Client: Which surface of the target does this nanobody cover? The target is an HD domain-containing protein from Faecalibaculum rodentium.

Target sequence: MHPFLFGPGRHRPYNTDMNQSQYEALEEQILDAFAALSHPVLRREALRHTMRVIDMISLLHTDTPLWDRRTAALLHDTGKYLKNSPQHARTSAILCEQLLPEESGIAEAILHHSEKDRIHSPLAEDLKDADVLARWLDDPNRYQHPRLVTARNRLRAATIDSRSTEKQTD

Starting nanobody: EVQLVESGGGLVQPGGSLTLSCAASGFTFGDYSMAWYRQAPGKKRELVAYINSNGLIIYMKSVKGRFTISRDNAKNSVYLQMNSLRAEDTAVYYCAAGHEDSVLRYWGQGTLVTVSS

The predicted pose of the binder on its target:
């Protein structure tokens, strides 16, 4: 089988993770598309929620690659905001596959991000927790979700890890 | 039968321009996402430019500002205007298409762009 003679293939190298430069170019263009939405309530929600999920997924204690996490967060609701799809997770995953055919793990995470009572890949679980945290930040006194306690602990574990290397005995 | 036929490739000097065209047949063009990919020897195939049926346009970082994707639904065609060409733009360029609810299933045979002095 000759890779040159086939379209974007099912053969993906281990080292095809997103890098910072690829992410930043995509972020600029997706956020510009959200900013161009004509409906002002939808426009504000798309920008605010997406940026909060990006922030939350970046801060989680996790082994998944940072730029894959941020890309999943950036794209996770594009089917809702850009295509007005009732099946927004599926439509968002399809857009991810169309833009990033070599990043099937990111599309898988997006596909399942609304199935928060099930377990999927580590990246999918990170996205679910980040989405819940972003919604909680919108309304901390009213928002409730079964994943919220675990998701908040994953933020605390990241904070503790960053400070745990210094311990005073005196 | 869905067919995609690219044209417009060739040899061009650095700083020059080319327009690639992709003529599509066998589907309702207005419901499809279209994209240009490229592959240089020894490298993975990578997205160059994407346009969907709702007007979302995405470019690879290294071509943004130099390349412009456009579509003409009446002619069932998608175009890639390439300006300020560089040696690293040398590649086989592929047109790809898919319904907005599916992966990009259809691929052309490719057109070679060579940027060399």
């Amino acid at each position: 089988m000759h890779p040159f003679l086939f379209g974007p293939g099912r053969h993906r190298p281990y080292n095809t993770d997103m890098n910072q430069s690829q992410y930043e170019a995509l972020e600029e263009q997706i956020l510009d598309a959200f900013a161009a939405l004509s409906h002002p309530v939808l426009r504000r929600e798309a920008l605010r929620h997406t940026m909060r999920v990006i922030d939350m997924i970046s801060l989680l204690h996790t082994d998944t690659p940072l730029w894959d996490r941020r890309t999943a967060a950036l794209l996770h609701d594009t089917g809702k905001y850009l295509k007005n799809s009732p099946q927004h997770a599926r439509t968002s995953a399809i857009l991810c596959e169309q833009l990033l055919p070599e990043e099937s793990g990111i599309a898988e995470a997006i596909l399942h991000h609304s199935e928060k009572d099930r377990i999927h890949s580590p990246l999918a679980e990170d996205l679910k927790d980040a989405d819940v945290l972003a919604r909680w930040l919108d309304d901390p006194n009213r928002y409730q979700h079964p994943r919220l306690v675990t998701a908040r602990n994953r933020l605390r574990a990241a904070t503790i890890d960053s400070r745990s290397t210094e311990k005073q005995t005196d | 039968e869905v067919q995609l036929v690219e044209s417009g490739g060739g040899l061009v000097q650095p700083g020059g321009s080319l327009t690639l065209s992709c003529a599509a047949s066998g589907f309702t063009f207005g419901d499809y996402s279209m994209a240009w990919y490229r592959q240089a020897p020894g490298k993975k195939r990578e997205l160059v430019a994407y346009i969907n049926s709702n007007g979302l346009i995405i470019y690879m970082k290294s071509v943004k500002g130099r390349f412009t994707i456009s579509r003409d639904n009446a002619k069932n065609s998608v175009y890639l205007q390439m300006n300020s060409l560089r040696a690293e733009d040398t590649a086989v360029y592929y047109c790809a298409a898919g319904h907005e609810d599916s992966v990009l299933r259809y691929w052309g045979q490719g057109t070679l762009v060579t940027v060399s002095s």

Consultant: A mostly helical patch: target Leu95, Gln98 and Leu99, flanked by Gln29 and Lys83. Every structure and outcome here is computed, and none reflects a measured affinity. Numbering is sequential along each chain, not an antibody scheme, and residues are the binder's unless I say target. Each mutant is compared with the parent, the best design so far.

Client: What do N52E in CDR2 and S102Y and L104S in CDR3 do?

Consultant: Predicted binding is reduced. Glu52 gains a salt bridge to target Lys83, but the Ser102 backbone hydrogen bond and Leu104 contact with target Gln98 disappear, which may outweigh it.

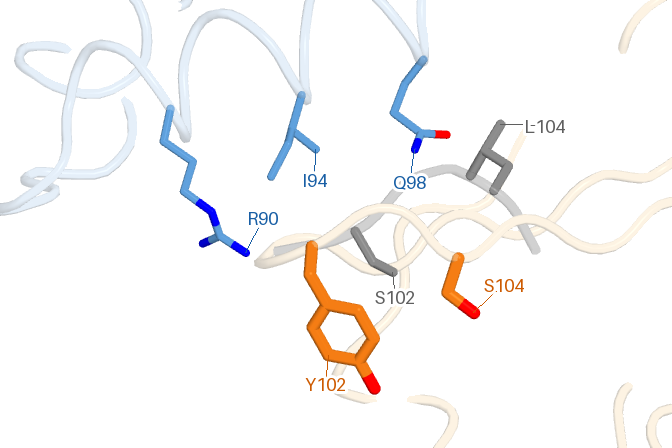
S102Y and L104S near target Arg90, Ile94 and Gln98, with old side chains gray, new ones orange and target residues blue. These views use one predicted model apiece and draw its polar contacts as dashes; only those that persist from model to model count as bonds in the text.

Client: And S33T in CDR1, with N52H?

Consultant: The modelled interface deteriorates. His52 hydrogen-bonds to target Lys83, which Asn52 only grazed, but Thr33 loses serine's bond to target Gln98. Again, a gain at the edge seems not to repay a central loss.

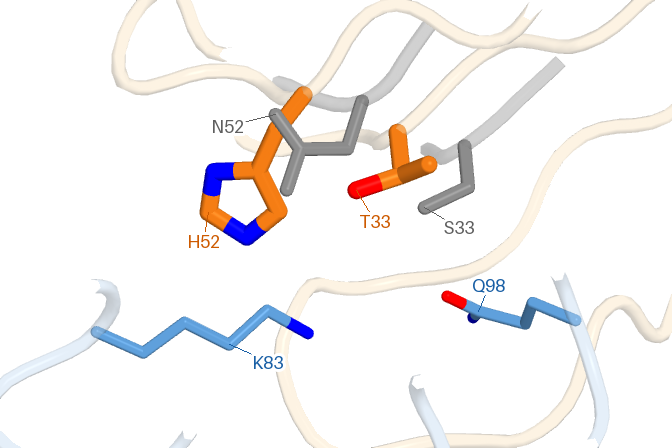
N52H and S33T with target Lys83 and Gln98.

Client: How about S33D, Y59S and L104Y, one in each CDR?

Consultant: Computed binding goes down sharply. In the parent, Ser33 and Leu104 meet target Gln98, and the Tyr59 backbone bonds to target Gln29. The mutant cannot be placed reliably, so its contacts offer no explanation.

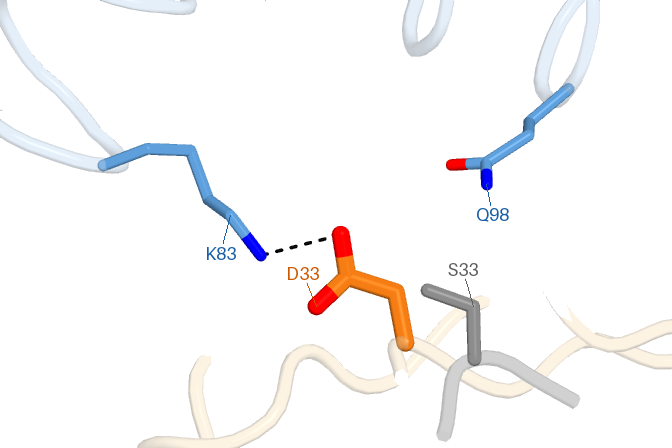
S33D with target Lys83 and Gln98.

Client: G98Y and L104R, both in CDR3?

Consultant: They reduce predicted binding. Tyr98 lies against target Gln98 and bonds to its backbone, where glycine hardly reached. Arg104, however, gives up leucine's contact there and merely brushes target Phe4, possibly the costlier change.

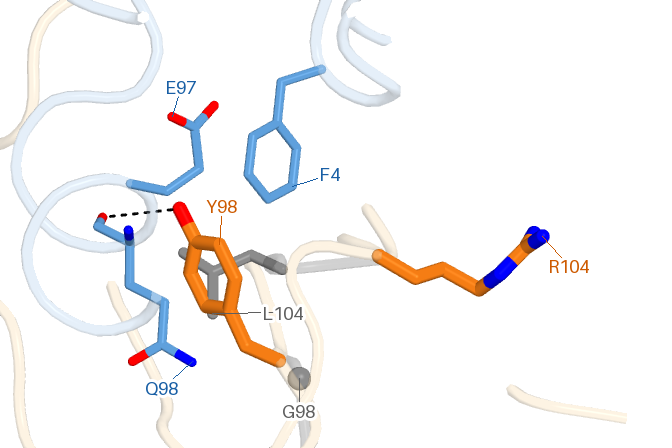
G98Y and L104R with target Phe4, Glu97 and Gln98.

Client: What about I58N in CDR2, with D101S and L104E?

Consultant: Predicted binding is essentially unchanged, and the parent stays. Asn58 drops isoleucine's contacts with target Leu26 and Gln29 but bonds to the target Leu99 backbone, while the Ser101 backbone bonds to target Arg90. The binder shifts, and Tyr37 and position 104 lose their contacts. Gains and losses apparently cancel.

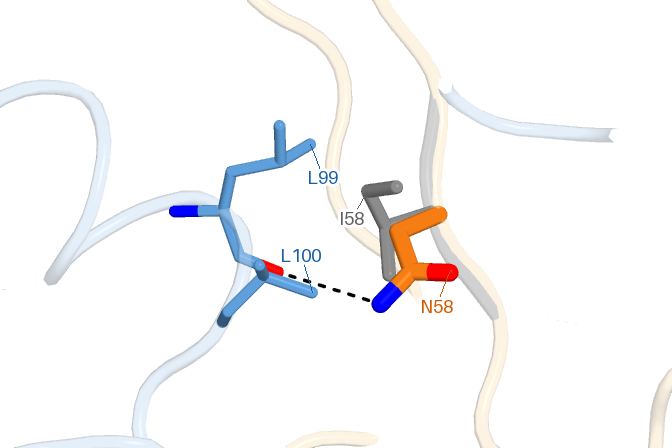
I58N near target Leu99 and Leu100, with the old binder laid onto the new pose.

Client: And Y50F in CDR2, with G98L?

Consultant: The modelled interface improves, making this the parent. Phe50 keeps the ring against target Leu95, Gln98 and Leu99 without tyrosine's hydrogen bond, and Leu98 adds packing on target Gln98. Ser33 and Ser102 lose their bonds too, so nonpolar fit may matter more here, though neither swap is isolated.

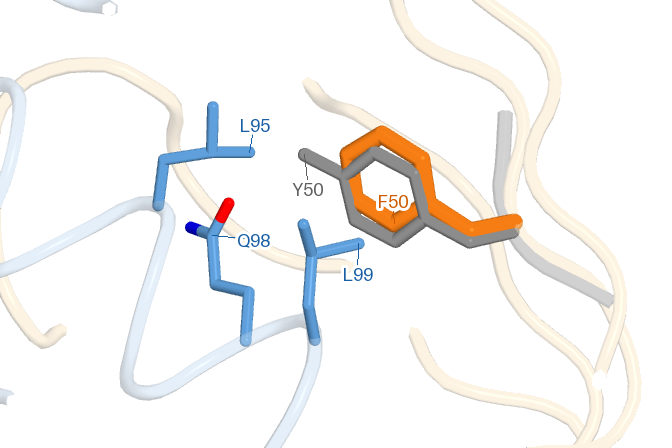
Y50F with target Leu95, Gln98 and Leu99.

Client: What follows from L98G and V103P in CDR3?

Consultant: Computed binding goes down. Pro103 reaches target Glu97, and Ser33 and Ser102 regain their bonds, but Leu98's packing is gone. Either that loss or proline's constraint on the loop could be responsible.

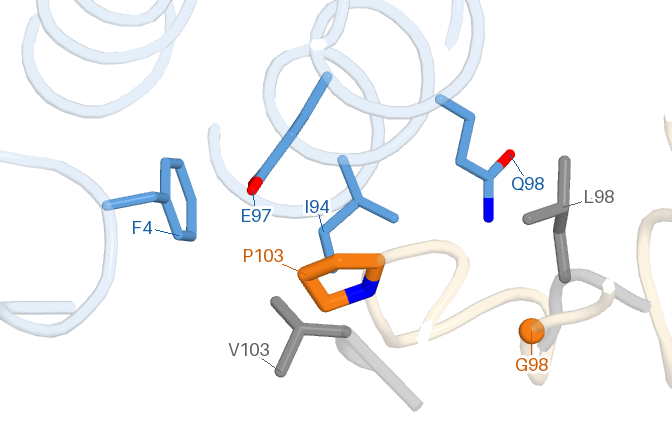
V103P and L98G with target Phe4, Ile94, Glu97 and Gln98.

Client: I58S, L98Q and V103W?

Consultant: Predicted binding is greatly reduced. Trp103 finds new contacts with target Ala93, Ile94, Glu97 and Leu111, and binder Gln98 still meets target Gln98. But the binder moves, and Ser58 scarcely reaches target Gln29 and Leu99. The bulky ring may gain its site at the expense of the original fit.

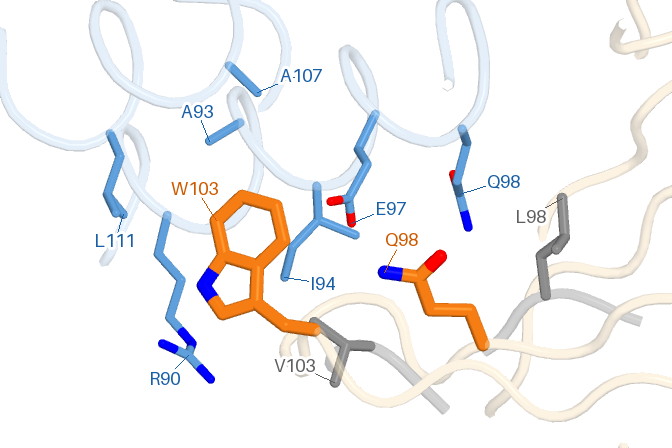
V103W and L98Q with target Ala93, Ile94, Glu97, Gln98 and Leu111.

Client: How do N54E in CDR2 and D101E in CDR3 fare?

Consultant: Computed binding goes up, and both swaps carry forward. Glu54 forms a salt bridge with target Lys83, which asparagine only skimmed. Glu101 keeps the backbone bond to target Arg90 and adds a hydrogen bond to target Thr91. Longer acidic side chains plausibly reach this polar edge better.

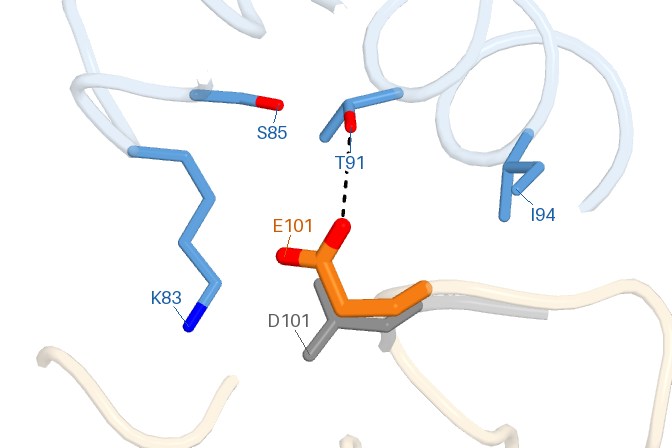
D101E with target Lys83, Ser85, Thr91 and Ile94.

Client: And F50Y, L98S and E101D?

Consultant: The modelled interface deteriorates badly. Tyr50 bonds to target Gln98 and Ser98 still touches it, but Asp101 misses target Thr91, and Arg105 loses a salt bridge to target Glu97. Those losses may contribute.

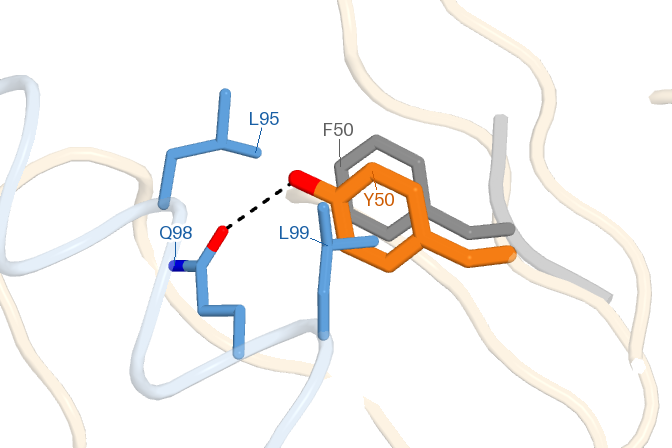
F50Y with target Leu95, Gln98 and Leu99.

Client: What of M34L in CDR1, with L98G and L104Y?

Consultant: Predicted binding is improved, and this becomes the parent. Positions 34 and 104 have no lasting target contact before or after, and Gly98 gives up leucine's packing. The benefit may be indirect: Ser33 bonds to target Gln98 again, Leu56 returns to target Leu95, and Glu101 settles against target Thr91.

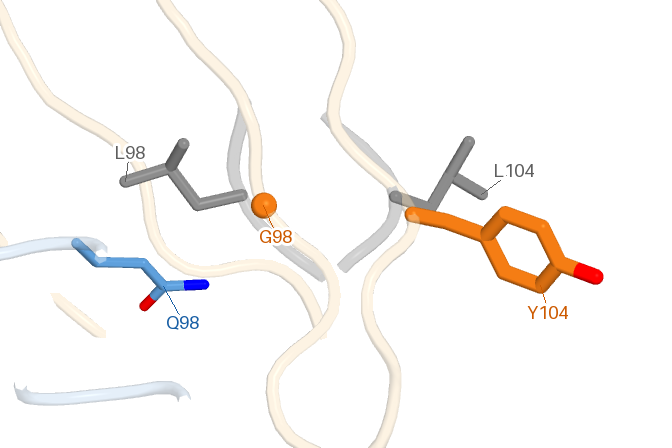
L98G and L104Y with target Gln98.

Client: L56P and Y59L, both in CDR2?

Consultant: Computed binding falls steeply, with no dependable placement to inspect. The parent's Leu56 covers target Leu95, and its Tyr59 backbone bonds to target Gln29. Proline might distort the stretch carrying both.

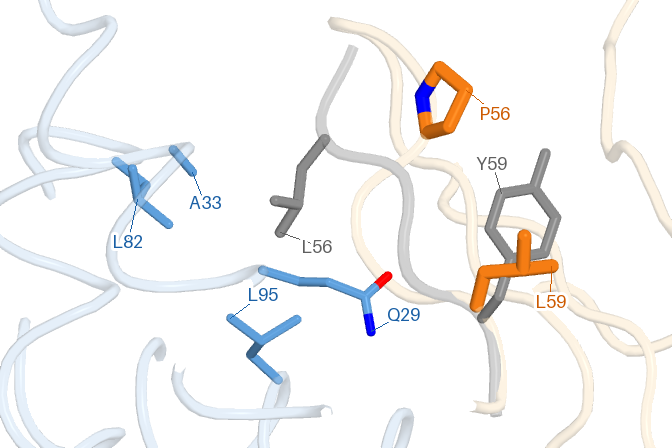
L56P and Y59L laid onto the parent's pose, near target Gln29, Ala33, Leu82 and Leu95.

Client: What about just F50Y and E101D?

Consultant: The pair reduces predicted binding. Tyr50 bonds to target Gln98 while Ser33 and the His99 backbone stop doing so. Asp101 keeps the backbone bond to target Arg90 but loses target Ser85 and Thr91, probably for lack of reach.

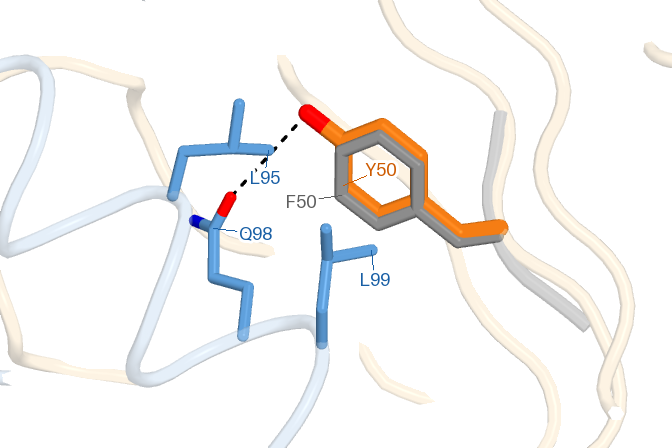
F50Y beside target Leu95, Gln98 and Leu99.

Client: And N52D and Y59F, with R105N in CDR3?

Consultant: Here the modelled interface deteriorates. Asp52 gains a salt bridge to target Lys83 as Glu54 loses its own, suggesting competition. Phe59 retains the backbone bond to target Gln29, but Asn105 abandons arginine's contact with target Gln98, which also loses its bonds to binder Ser33 and His99.

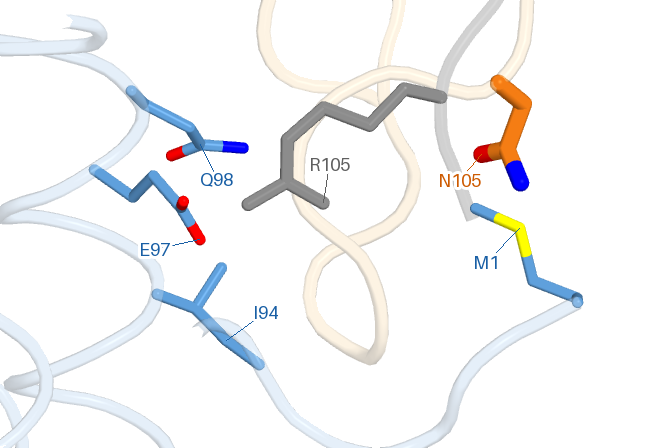
R105N with target Met1, Ile94, Glu97 and Gln98.

Client: S33Q, G98N and E101Y?

Consultant: Computed binding goes down a long way, and the binder's position is uncertain. Larger residues at 33 and 98 might crowd target Gln98, and tyrosine may not reproduce Glu101's bonds to target Ser85 and Thr91.

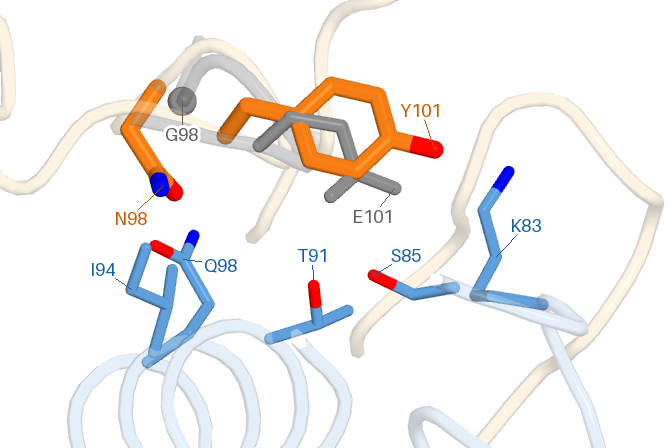
E101Y and G98N with target Lys83, Ser85, Thr91, Ile94 and Gln98.

Client: How does F50Y do with S102G?

Consultant: Predicted binding is much reduced. Tyr50 adds its bond to target Gln98, but the binder shifts, losing Glu100's packing against target Lys83 and Glu101's backbone bond to target Arg90. Ser102 only grazed the target, so glycine, which makes no stable contact, may act by loosening CDR3.

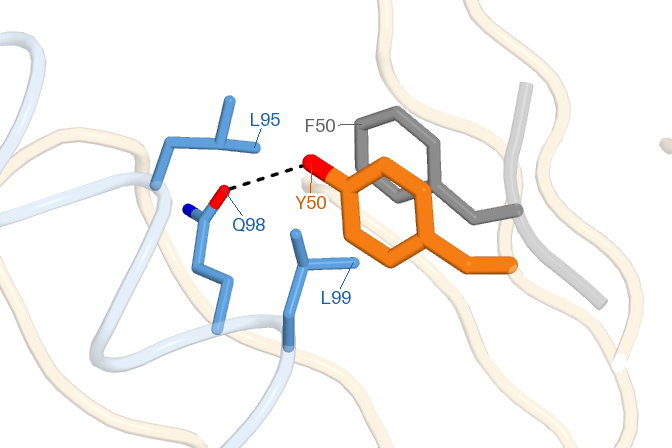
F50Y near target Leu95, Gln98 and Leu99.

Client: And F50Y, E54R and E101D?

Consultant: The modelled interface deteriorates severely, more than with F50Y and E101D alone. Arg54 still touches target Lys83 but replaces a salt bridge with like charges, the likely extra cost.

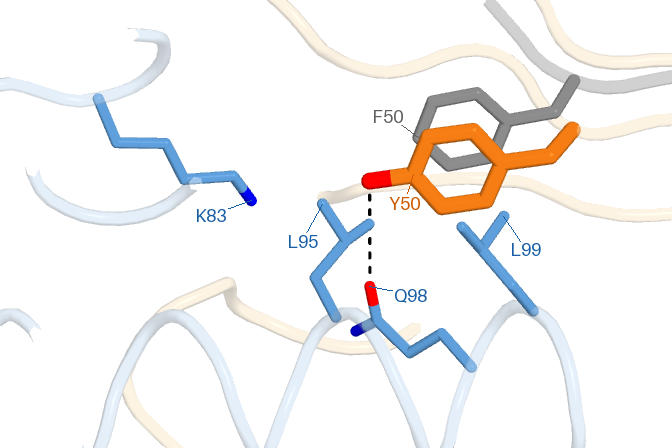
F50Y with target Lys83, Leu95, Gln98 and Leu99.

Client: What happens with I58T and E101D?

Consultant: Computed binding drops heavily, leaving no trustworthy model of the contacts. Ile58's fit against target Gln29 and Leu99 and Glu101's hydrogen bonds may both suffer, though the earlier Asn58 mutant shows that isoleucine is not always required.

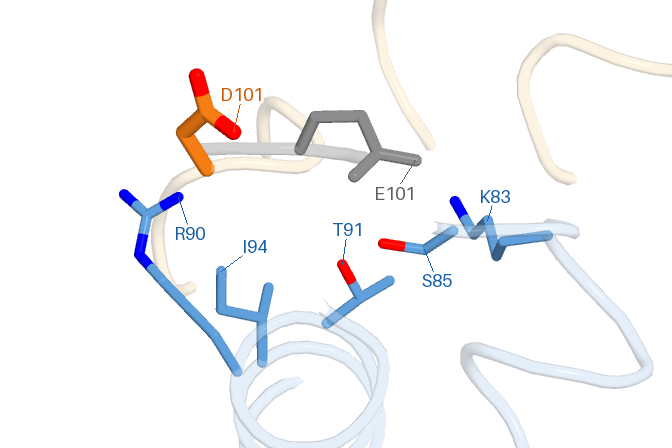
E101D with target Lys83, Ser85, Arg90, Thr91 and Ile94.

Client: Which design comes out best?

Consultant: The one carrying M34L, Y50F, N54E, D101E and L104Y, with position 98 back to glycine. Its predicted binding is far better than the start's, and its interface is modelled with confidence.

Final sequence: EVQLVESGGGLVQPGGSLTLSCAASGFTFGDYSLAWYRQAPGKKRELVAFINSEGLIIYMKSVKGRFTISRDNAKNSVYLQMNSLRAEDTAVYYCAAGHEESVYRYWGQGTLVTVSS

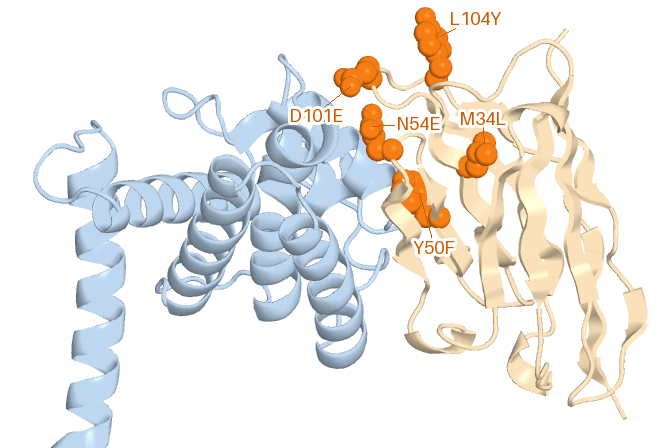
The whole final complex, target pale blue and binder pale orange, with side chains that differ from the start as orange spheres.

Client: So what does this target want from a binder?

Consultant: The predictions favor a nonpolar center, with Leu47, Phe50, Leu56 and Ile58 over target Leu95 and Leu99. Around target Gln98, they favor hydrogen bonds from a small Ser33, framework Tyr37 and the His99 backbone, with Arg105 alongside. At the edge they favor long acids: Glu54 and Glu100 for target Lys83, and Glu101 for target Ser85 and Thr91.

The swaps come in groups, so individual verdicts are tentative. Still, the predictions argue against restoring the hydroxyl at 50, a positive charge at 54, proline at 56, enlarging Ser33 or shortening Glu101, and against gaining peripheral contacts at the center's expense.